# Mutating an antibody against a BON domain-containing protein

The target is a BON domain-containing protein from Paraburkholderia sprentiae.

Target sequence: MSGGAGAAADVEQRAQILPTEPSTRAHKHLAANKADRKLDSSVNKALARADGLDAQNIHVQAKNGEVTLHGSVPEQSQINRATDVASGVKGVTSVKNALKSEPAGN

Starting antibody Fv, numbered sequentially along each chain: VH: QVQLVQSGAEVKKPGSSVKVSCKASGGSLSGGRLGWVRQAPGQGLEWMGVIFLSLGETDYPQRFQGRVTITADESTATAYMELRSLRSDDTAVYYCARIVVDDTGINALLYWGQGTLVTVSS VL: DIQMTQSPSSLSASVGDRVTITCRASDMISSFLNWYQHKPGEAPKLLIYSASNLHTGVPSRFSGSGSGTDFTLTINNLQPEDFATYYCQQSYSTLWSFGGGTKVEIK

Predicted complex (target, then binder):
């Protein structure tokens, strides 16, 4: 992912690759977003490899060390497991759990 | 819920190493964080570092960098803290503690081991 | 690293007293501050999390306040079981740190 054209445009153009190097203020925003994406990736990796957790319907949002977990898990016990796994990733300072339990079989 | 049981007291000579174990006897060490804290006689609590159990990373205060290694063995549910190049002022009670995070806002050392006295003397 | 400075280092008080312990952080830590009680021969016990939230089972005579850099633990109607050492601890950075402790002794 390349950098953006300017500070305001950088934020709105995150869905597309823009190579222009931004100002110092926009540079700090890009670094913060980069840290958030790295944390998001690390949390997803941890959730995917964790025993006792079906992570395929878990969606992760990471911002400034706060991780929010959305979606569902097949068993209620996995809700707490997901928080435990996310909290065990370096860079996570808090976990907001918005997961629901949706039993897998009928 | 998690009970942490630590290894027994040790007497060590200066220059040697000590490795304190911390076994989780009602859970696992495959997620969350485990911290280590010590207290020297007449002194306060001192943070020694943490292992982030989901991916196995560690973080140590500068004063312990190069001397401390924190590890975990998931198969035995046991964590270890090794302190090398011991000095007399490393005499302390060493605690492991489980860090709990929940949606009420807790992010704190909630479940503690019983402590391990390490005495360093010639 | 973030340094935590507690004051006073010790105090003497009687049962029934109100005591106040302060904690100051060297950097802004928002409300990411915990308070622990520690008695000899026991492991520390969590009292307050996130500066002002009382942990389950902790008596309501304990309270916490503050944000940013300045924090206070207050014990109202001091009881015999409250004679202990109290520690603040910041949870803002990944490198945690404790205050130096405040020993509350019987007068």
């Amino acid at each position: 992912m390349s950098g953006g054209a300017g500070a305001a445009a950088d934020v709105e153009q995150r869905a597309q690759i823009l190579p222009t190097e931004p100002s110092t203020r926009a540079h700090k925003h890009l670094a913060a977003n980069k840290a958030d994406r790295k944390l998001d990736s690390s949390v997803n990796k941890a959730l995917a490899r964790a025993d006792g957790l079906d992570a395929q319907n878990i969606h992760v949002q990471a911002k400034n060390g706060e991780v929010t977990l959305h979606g569902s898990v097949p068993e209620q016990s996995q809700i707490n497991r997901a928080t435990d796994v996310a909290s065990g990733v370096k860079g996570v300072t808090s976990v907001k759990n918005a997961l629901k339990s949706e039993p897998a079989g009928n | 819920q998690v009970q942490l049981v630590q290894s027994g007291a040790e007497v060590k000579k200066p220059g040697s190493s000590v490795k304190v174990s911390c076994k989780a006897s009602g859970g696992s060490l495959s997620g969350g964080r485990l911290g280590w804290v010590r207290q020297a006689p007449g002194q306060g609590l001192e943070w020694m570092g943490v292992i982030f159990l989901s991916l196995g990373e560690t973080d140590y205060p500068q004063r312990f960098q190069g001397r401390v290694t924190i590890t975990a063995d998931e198969s035995t549910a046991t964590a270890y803290m090794e302190l090398r190049s011991l000095r007399s002022d490393d005499t302390a009670v060493y605690y492991c503690a489980r860090i709990v995070v929940d949606d009420t806002g807790i992010n704190a050392l909630l479940y503690w081991g019983q402590g391990t006295l390490v005495t360093v003397s010639s | 690293d973030i340094q935590m400075t507690q004051s006073p280092s010790s105090l003497s008080a009687s049962v029934g007293d109100r005591v106040t312990i302060t904690c100051r952080a060297s950097d802004m830590i928002s409300s990411f501050l915990n308070w622990y009680q520690h008695k000899p021969g026991e492991a520390p016990k969590l009292l307050i999390y996130s500066a002002s939230n009382l942990h389950t089972g902790v008596p309501s005579r304990f309270s916490g306040s503050g944000s940013g850099t300045d924090f206070t633990l207050t014990i109202n109607n001091l009881q015999p079981e409250d004679f202990a050492t109290y520690y603040c601890q910041q949870s803002y950075s990944t490198l945690w740190s404790f205050g130096g402790g405040t020993k509350v002794e019987i007068k």

However plausible, all structures and binding effects here are predictions, not measurements.

## The heavy-chain loops along the target surface

Tighter or looser binding after heavy-chain Gly32→Phe/Phe52→Arg?

Result: Predicted to be far looser than the starting design, our initial reference. Originally, Gly32 shares a backbone hydrogen bond with target Asp84, and Phe52 rests against target Gly88, Val89 and Lys90. The mutant cannot be placed reliably. Crowding at position 32 or repulsion between arginine and target Lys90 could be responsible.

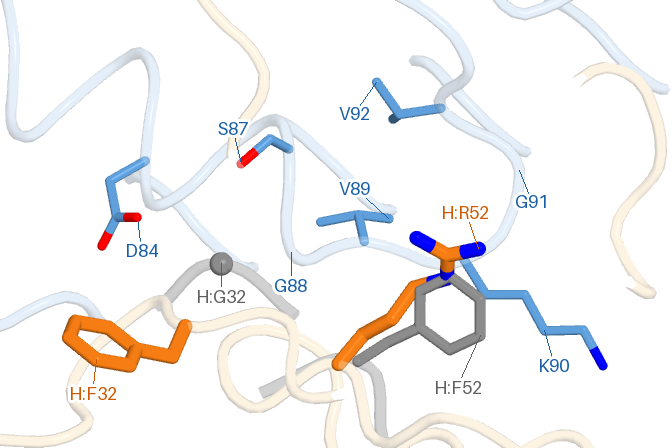
Heavy-chain Gly32→Phe/Phe52→Arg overlaid on the reference pose near target Asp84 and Lys90, with old side chains gray, new ones orange and target residues blue. These views use one predicted model apiece and draw its polar contacts as dashes; only those that persist from model to model count as bonds in the text.

Does heavy-chain Asp103→Ser tend to improve or spoil binding?

Result: It improves predicted binding and becomes the reference. Aspartate only grazes target Val95, whereas serine pairs with it backbone to backbone. A smaller, uncharged residue may approach this strand more easily. Heavy-chain Arg33 gains a hydrogen bond to target Val92's backbone, while heavy-chain Val101 loses its packing against target Val95.

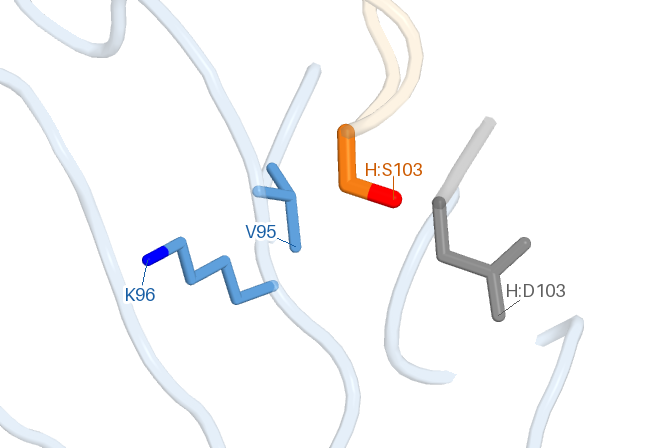
Heavy-chain Asp103→Ser beside target Val95 and Lys96.

How does binding shift, if at all, with heavy-chain Ser30→Pro/Leu53→Asn?

Result: Predicted binding shifts downward. Position 30 loses its hydrogen bond to target Arg81, and position 53 its backbone hydrogen bond with target Gly88. Either rigid proline or polar asparagine might reshape its loop.

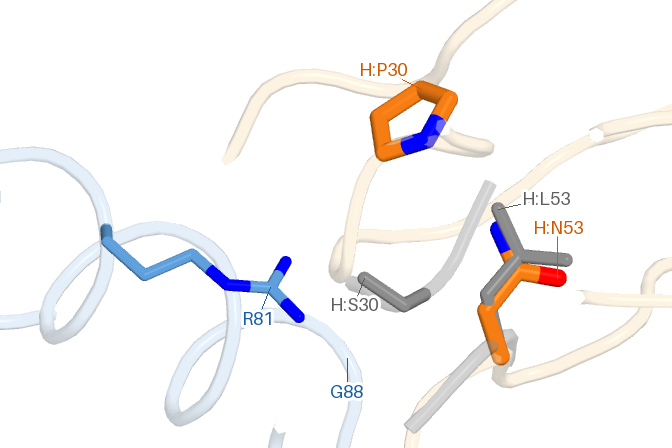
Heavy-chain Ser30→Pro/Leu53→Asn with target Arg81 and Gly88.

Is heavy-chain Gly31→Ile affinity-enhancing, affinity-reducing or affinity-neutral?

Result: Affinity-reducing, as modelled. Isoleucine presses against target Arg81, Asp84 and Val85, which glycine hardly reaches. Meanwhile, heavy-chain Ser30 loses its bond to target Arg81, and heavy-chain Ser54 its packing against target Val85. A bulky hydrocarbon may suit this partly charged patch poorly.

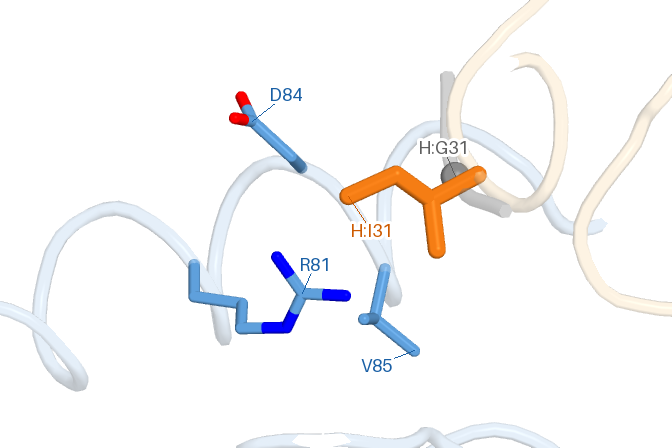
Heavy-chain Gly31→Ile with target Arg81, Asp84 and Val85.

## CDR-H2 and target Lys90

Tighter or looser after heavy-chain Leu55→Ile/Asp59→Trp?

Result: Much looser, by prediction. In the reference, Leu55 lies against target Ser42, Lys45, Ala46 and Arg49, and Asp59 forms a salt bridge with target Lys90. The mutant has no dependable bound arrangement. Removing the negative charge may matter, but so may isoleucine's different branching.

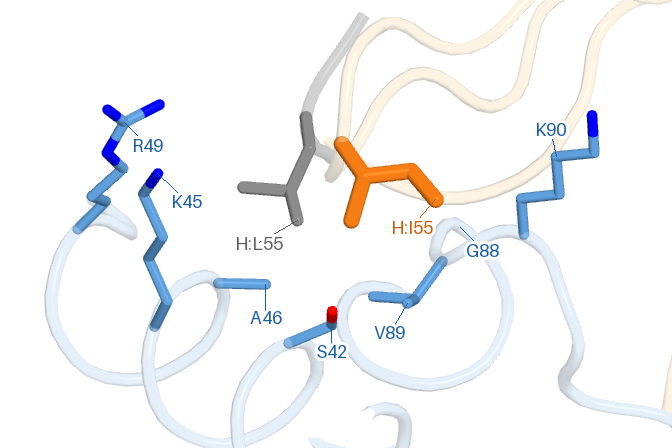
Heavy-chain Leu55→Ile overlaid on the reference pose near target Ser42, Lys45, Ala46 and Arg49.

Does heavy-chain Thr58→Leu/Asp59→Gly improve or spoil binding?

Result: It is expected to spoil binding badly. Thr58 only skims target Lys90, while Asp59 supplies the salt bridge, which glycine cannot form. No convincing complex emerges. Suspicion again falls on losing Asp59, though that change is not isolated.

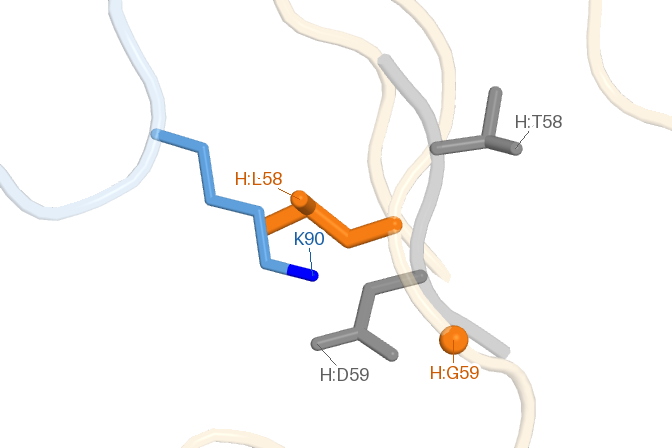
Heavy-chain Thr58→Leu/Asp59→Gly overlaid on the reference pose beside target Lys90.

Which way, if any, does binding shift with heavy-chain Phe52→Tyr/Glu57→Asp?

Result: Upward in the prediction, and both mutations join the reference. Position 52 still covers target Val89 and Lys90, and position 57 still meets that lysine, preserving an aromatic ring and a negative charge beside it. Heavy-chain Arg33 adds a hydrogen bond to target Val89's backbone, so the benefit may be indirect.

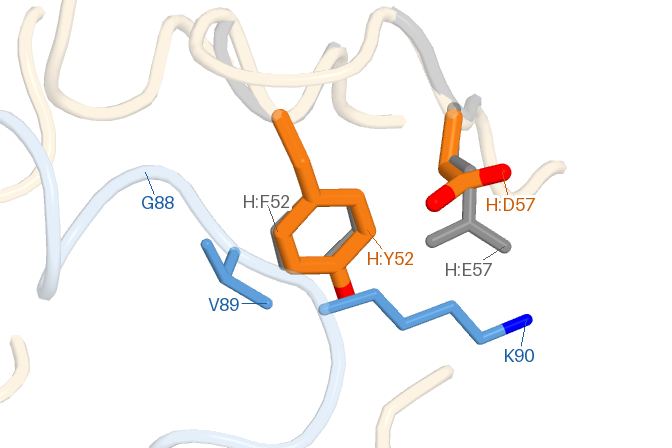
Heavy-chain Phe52→Tyr/Glu57→Asp with target Gly88, Val89 and Lys90.

## The light chain and the heavy-chain loops

Does heavy-chain Leu53→Phe/Leu109→Pro with light-chain Trp96→Tyr enhance affinity, reduce it or leave it alone?

Result: It enhances computed affinity, and all three mutations enter the reference. Position 53 only brushes target Gly88 before and after, and the other two make no lasting target contact, so direct contacts do not explain the gain.

The antibody does settle differently. In the heavy chain, Tyr52 gains packing against target Gly88, Thr58's backbone bonds to target Lys90, and Arg98 regains the starting design's salt bridge with target Asp84. Heavy-chain Arg33 loses its bond to target Val89, and heavy-chain Ser103 its backbone pairing with target Val95.

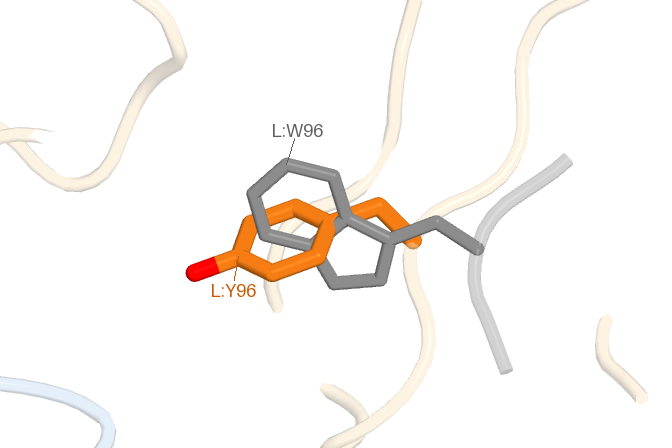
Light-chain Trp96→Tyr, with no target residue near enough to draw.

Tighter or looser after heavy-chain Gly32→Glu/Tyr52→Asn with light-chain Phe32→Thr?

Result: Far looser, as computed. In the reference, heavy-chain Gly32 bonds to target Asp84, Tyr52 covers target Gly88 through Lys90, and light-chain Phe32 leans on target Thr93. The mutant's placement is uncertain. Removing two aromatic rings could hurt, as could putting an acid near target Asp84.

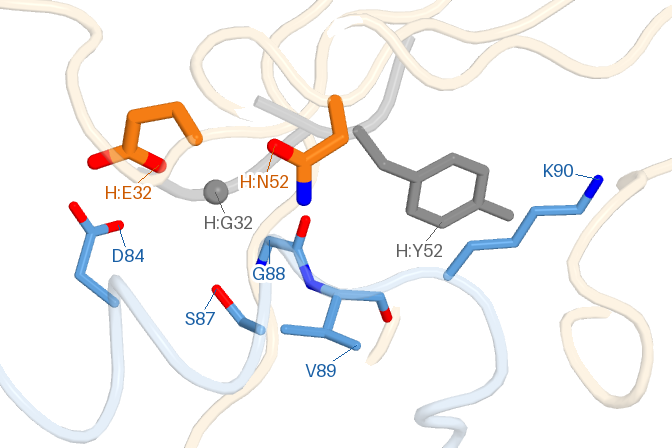
Heavy-chain Gly32→Glu/Tyr52→Asn overlaid on the reference pose near target Asp84 and Gly88 through Lys90.

Does heavy-chain Asp102→Gln improve or spoil binding?

Result: Seemingly neither in the prediction, so the reference stays. Aspartate lightly touches target Thr83 and Val95, and glutamine only Val95. The charge appears dispensable at this peripheral position.

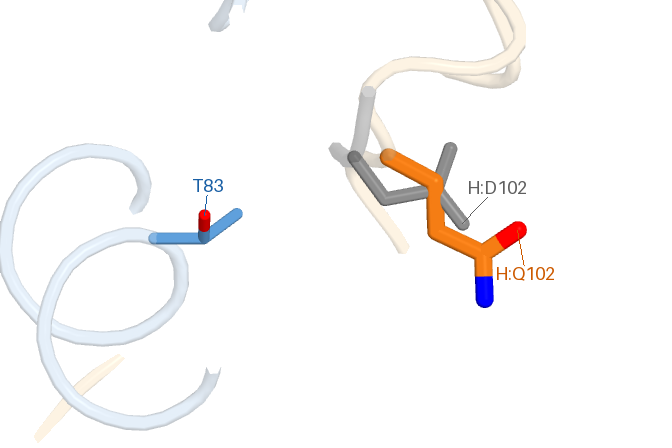
Heavy-chain Asp102→Gln near target Thr83.

How does binding shift, if at all, with heavy-chain Asp57→Ser and light-chain Ser91→Asp?

Result: Modelled binding shifts sharply downward. Packing between position 57 and target Lys90 dwindles, and position 91 loses its faint contact with target Thr93. The antibody moves, breaking heavy-chain Ser103's hydrogen bonds to the backbone of target Val95 and Asn97, and light-chain Phe32's packing against target Thr93. Either charge change could be the cause.

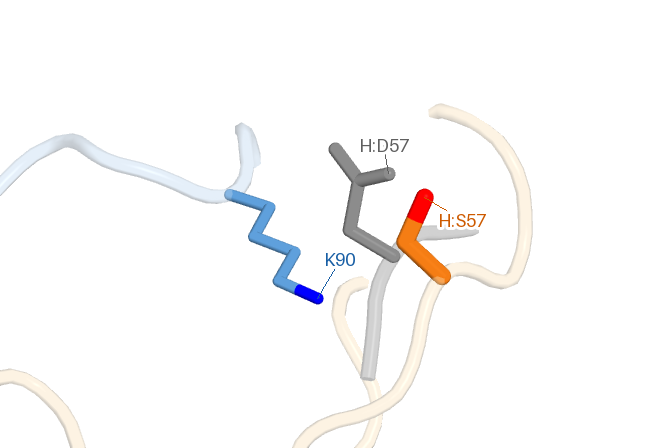
Heavy-chain Asp57→Ser beside target Lys90.

## The target's helices

Is heavy-chain Ser54→Asn/Asp57→Asn affinity-enhancing, reducing or neutral?

Result: Predicted to be affinity-reducing. Asn54 keeps serine's backbone bond with target Gly88 but trades target Val85 for packing against target Ala46 and Val89 and a hydrogen bond to target Arg49. Heavy-chain Leu55, perhaps crowded, loses target Ser42, Lys45 and Ala46. Asn57 still meets target Lys90, without the complementary charge.

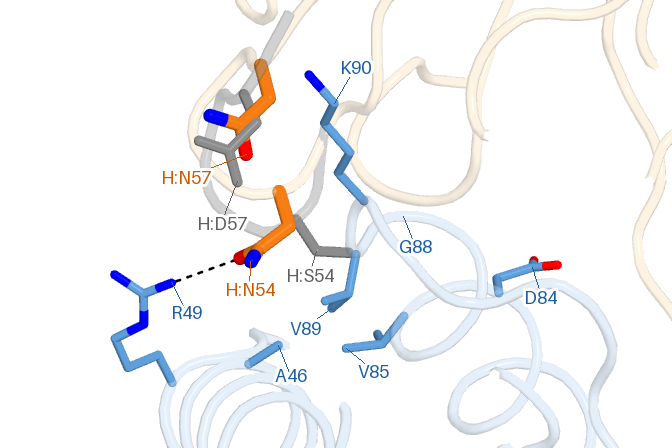
Heavy-chain Ser54→Asn/Asp57→Asn with target Ala46, Arg49, Val85 and Lys90.

Tighter or looser after heavy-chain Gly32→Gln/Arg33→Asn?

Result: Expected to be much looser. Position 32 loses its backbone bond with target Asp84. Asn33 keeps arginine's bond to target Ser87 and meets target Gly88, but lacks the bond to target Val92. The antibody shifts, and heavy-chain Arg98's salt bridge breaks. Glycine's compactness, arginine's reach or both may be needed.

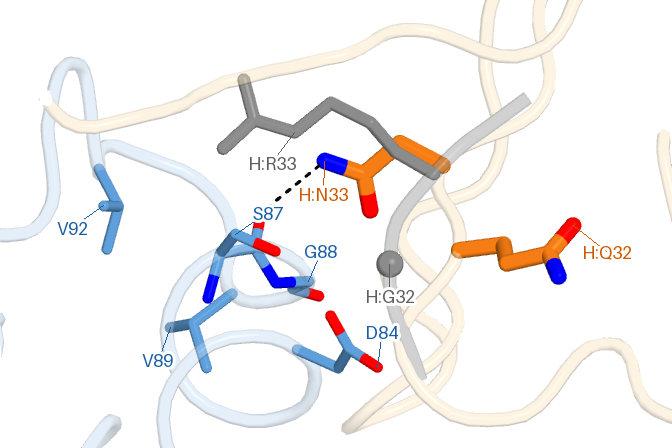
Heavy-chain Gly32→Gln/Arg33→Asn with target Asp84, Ser87 and Val92.

Does heavy-chain Leu55→Trp tend to improve or spoil binding?

Result: Neither, as modelled, and leucine stays. Tryptophan retains packing against target Lys45, Ala46 and Arg49, hydrogen-bonds to target Ser42 and reaches target Val89. Losses elsewhere may offset this: heavy-chain Ser54's packing against target Val85 and heavy-chain Ser103's bond to target Val95.

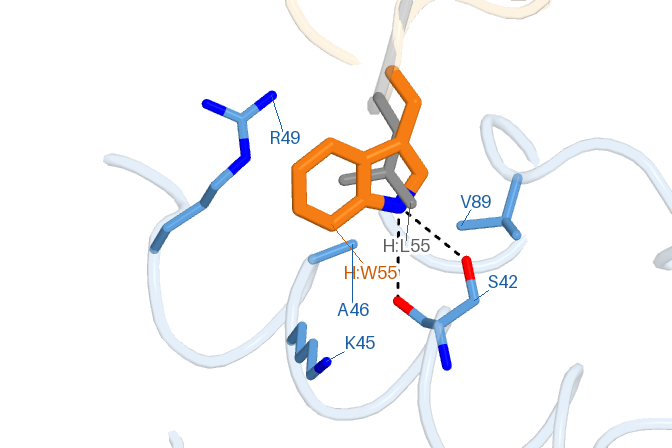
Heavy-chain Leu55→Trp with target Ser42, Lys45, Ala46, Arg49 and Val89.

## CDR-H3 and CDR-H1

Does binding shift with heavy-chain Asp102→Ser?

Result: Predicted binding holds about level, and the reference stays. Like glutamine, serine keeps only the slight contact with target Val95. Heavy-chain Ser103 loses its bond to that residue at no evident cost.

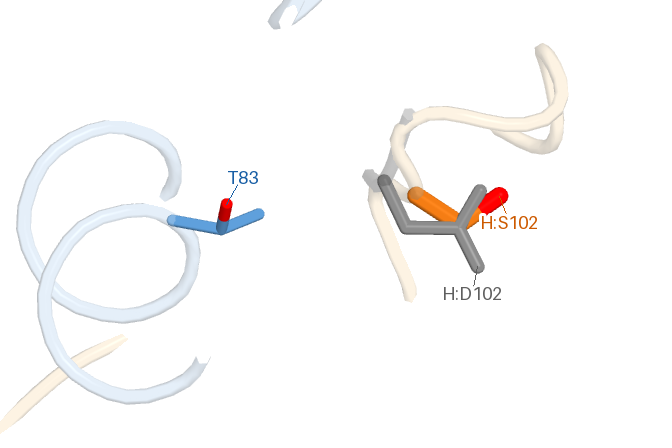
Heavy-chain Asp102→Ser near target Thr83.

Is heavy-chain Arg98→Pro/Asn107→Glu affinity-enhancing, reducing or neutral?

Result: Strongly affinity-reducing, by prediction. In the reference, Arg98 pairs with target Asp84 and Asn107 bonds to target Thr93's backbone. The mutant yields no trustworthy placement. Proline removes a charge and may distort the loop, while glutamate's side chain cannot donate a hydrogen bond as asparagine's can.

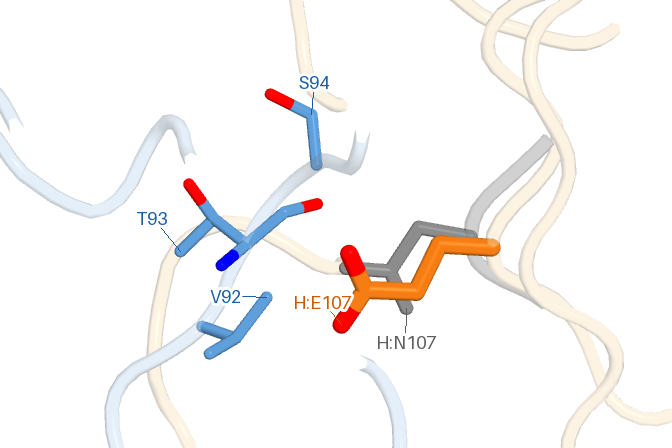
Heavy-chain Asn107→Glu overlaid on the reference pose near target Val92, Thr93 and Ser94.

Tighter or looser after heavy-chain Ser30→Ala?

Result: Neither, really, in the prediction, so serine stays. Its hydrogen bond to target Arg81 gives way to a glancing contact. That bond seems expendable, so its loss alone probably does not explain the earlier Ser30→Pro/Leu53→Asn result.

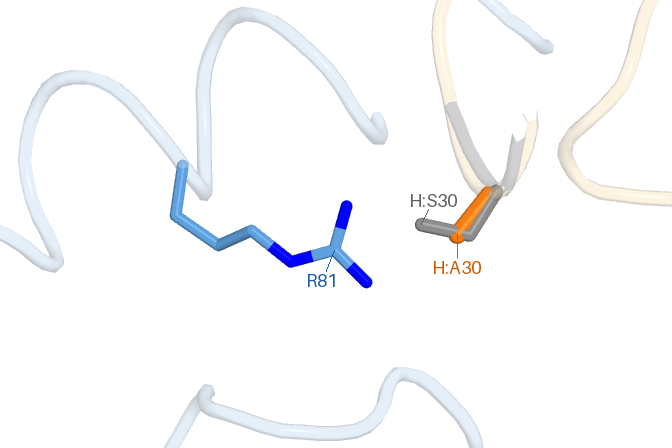
Heavy-chain Ser30→Ala beside target Arg81.

Does heavy-chain Gly31→Thr/Asp102→Gln improve or spoil binding?

Result: Computed binding is about the same, and neither mutation is kept. Threonine nestles against target Asp84 and Val85, unlike glycine, while Gln102 only skims target Val95. The heavy-chain Ser30 and Ser54 contacts lost with Gly31→Ile disappear again, as does heavy-chain Arg98's salt bridge. Those losses therefore do not explain isoleucine's penalty; threonine's smaller size and polarity may be easier to accommodate.

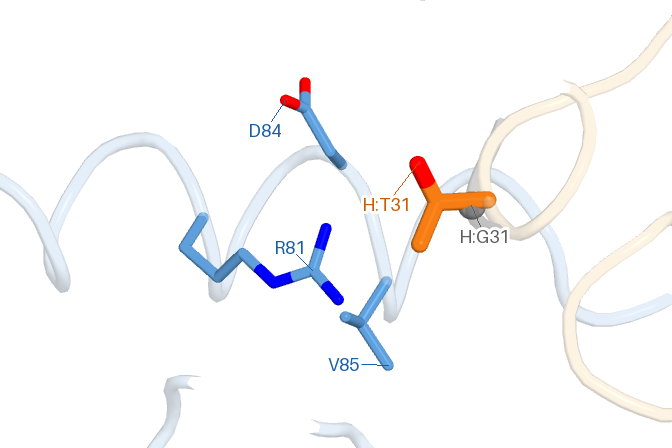
Heavy-chain Gly31→Thr with target Arg81, Asp84 and Val85.

## The whole interface

The best design combines heavy-chain Phe52→Tyr/Leu53→Phe/Glu57→Asp/Asp103→Ser/Leu109→Pro with light-chain Trp96→Tyr. It is predicted to bind far better than the starting antibody, through a confidently modelled interface.

Final sequence: VH: QVQLVQSGAEVKKPGSSVKVSCKASGGSLSGGRLGWVRQAPGQGLEWMGVIYFSLGDTDYPQRFQGRVTITADESTATAYMELRSLRSDDTAVYYCARIVVDSTGINAPLYWGQGTLVTVSS VL: DIQMTQSPSSLSASVGDRVTITCRASDMISSFLNWYQHKPGEAPKLLIYSASNLHTGVPSRFSGSGSGTDFTLTINNLQPEDFATYYCQQSYSTLYSFGGGTKVEIK

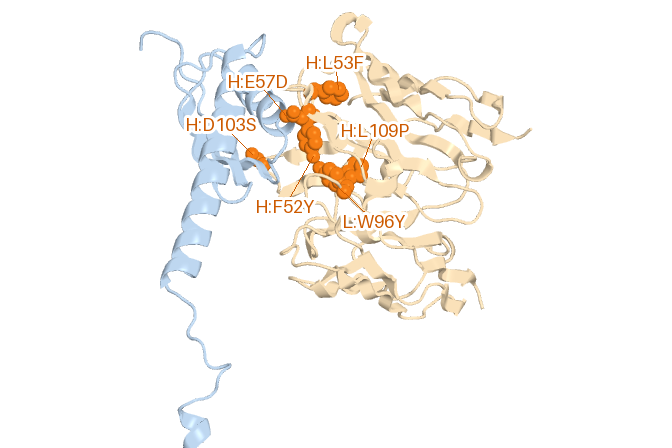
The final complex, with the target pale blue, the antibody pale orange and side chains that differ from the start as orange spheres.

The predictions favor hydrogen bonds to the target's backbone, made by heavy-chain Gly32, long Arg33, small polar Ser54 and Ser103, and Asn107. Around target Lys90, they favor an aromatic ring at heavy-chain 52 and acids at 57 and 59. Heavy-chain Arg98 supplies a positive partner for target Asp84, heavy-chain 55 covers a helix with leucine or tryptophan, and light-chain Phe32 rests on target Thr93.

Heavy-chain 102 tolerates glutamine or serine, and heavy-chain 30 tolerates alanine. The predictions argue against isoleucine at heavy-chain 31. They also discourage enlarging heavy-chain Gly32 or Ser54, removing the ring at heavy-chain 52, or stripping the charges at heavy-chain 33, 57, 59 and 98, although those warnings all come from combined mutations.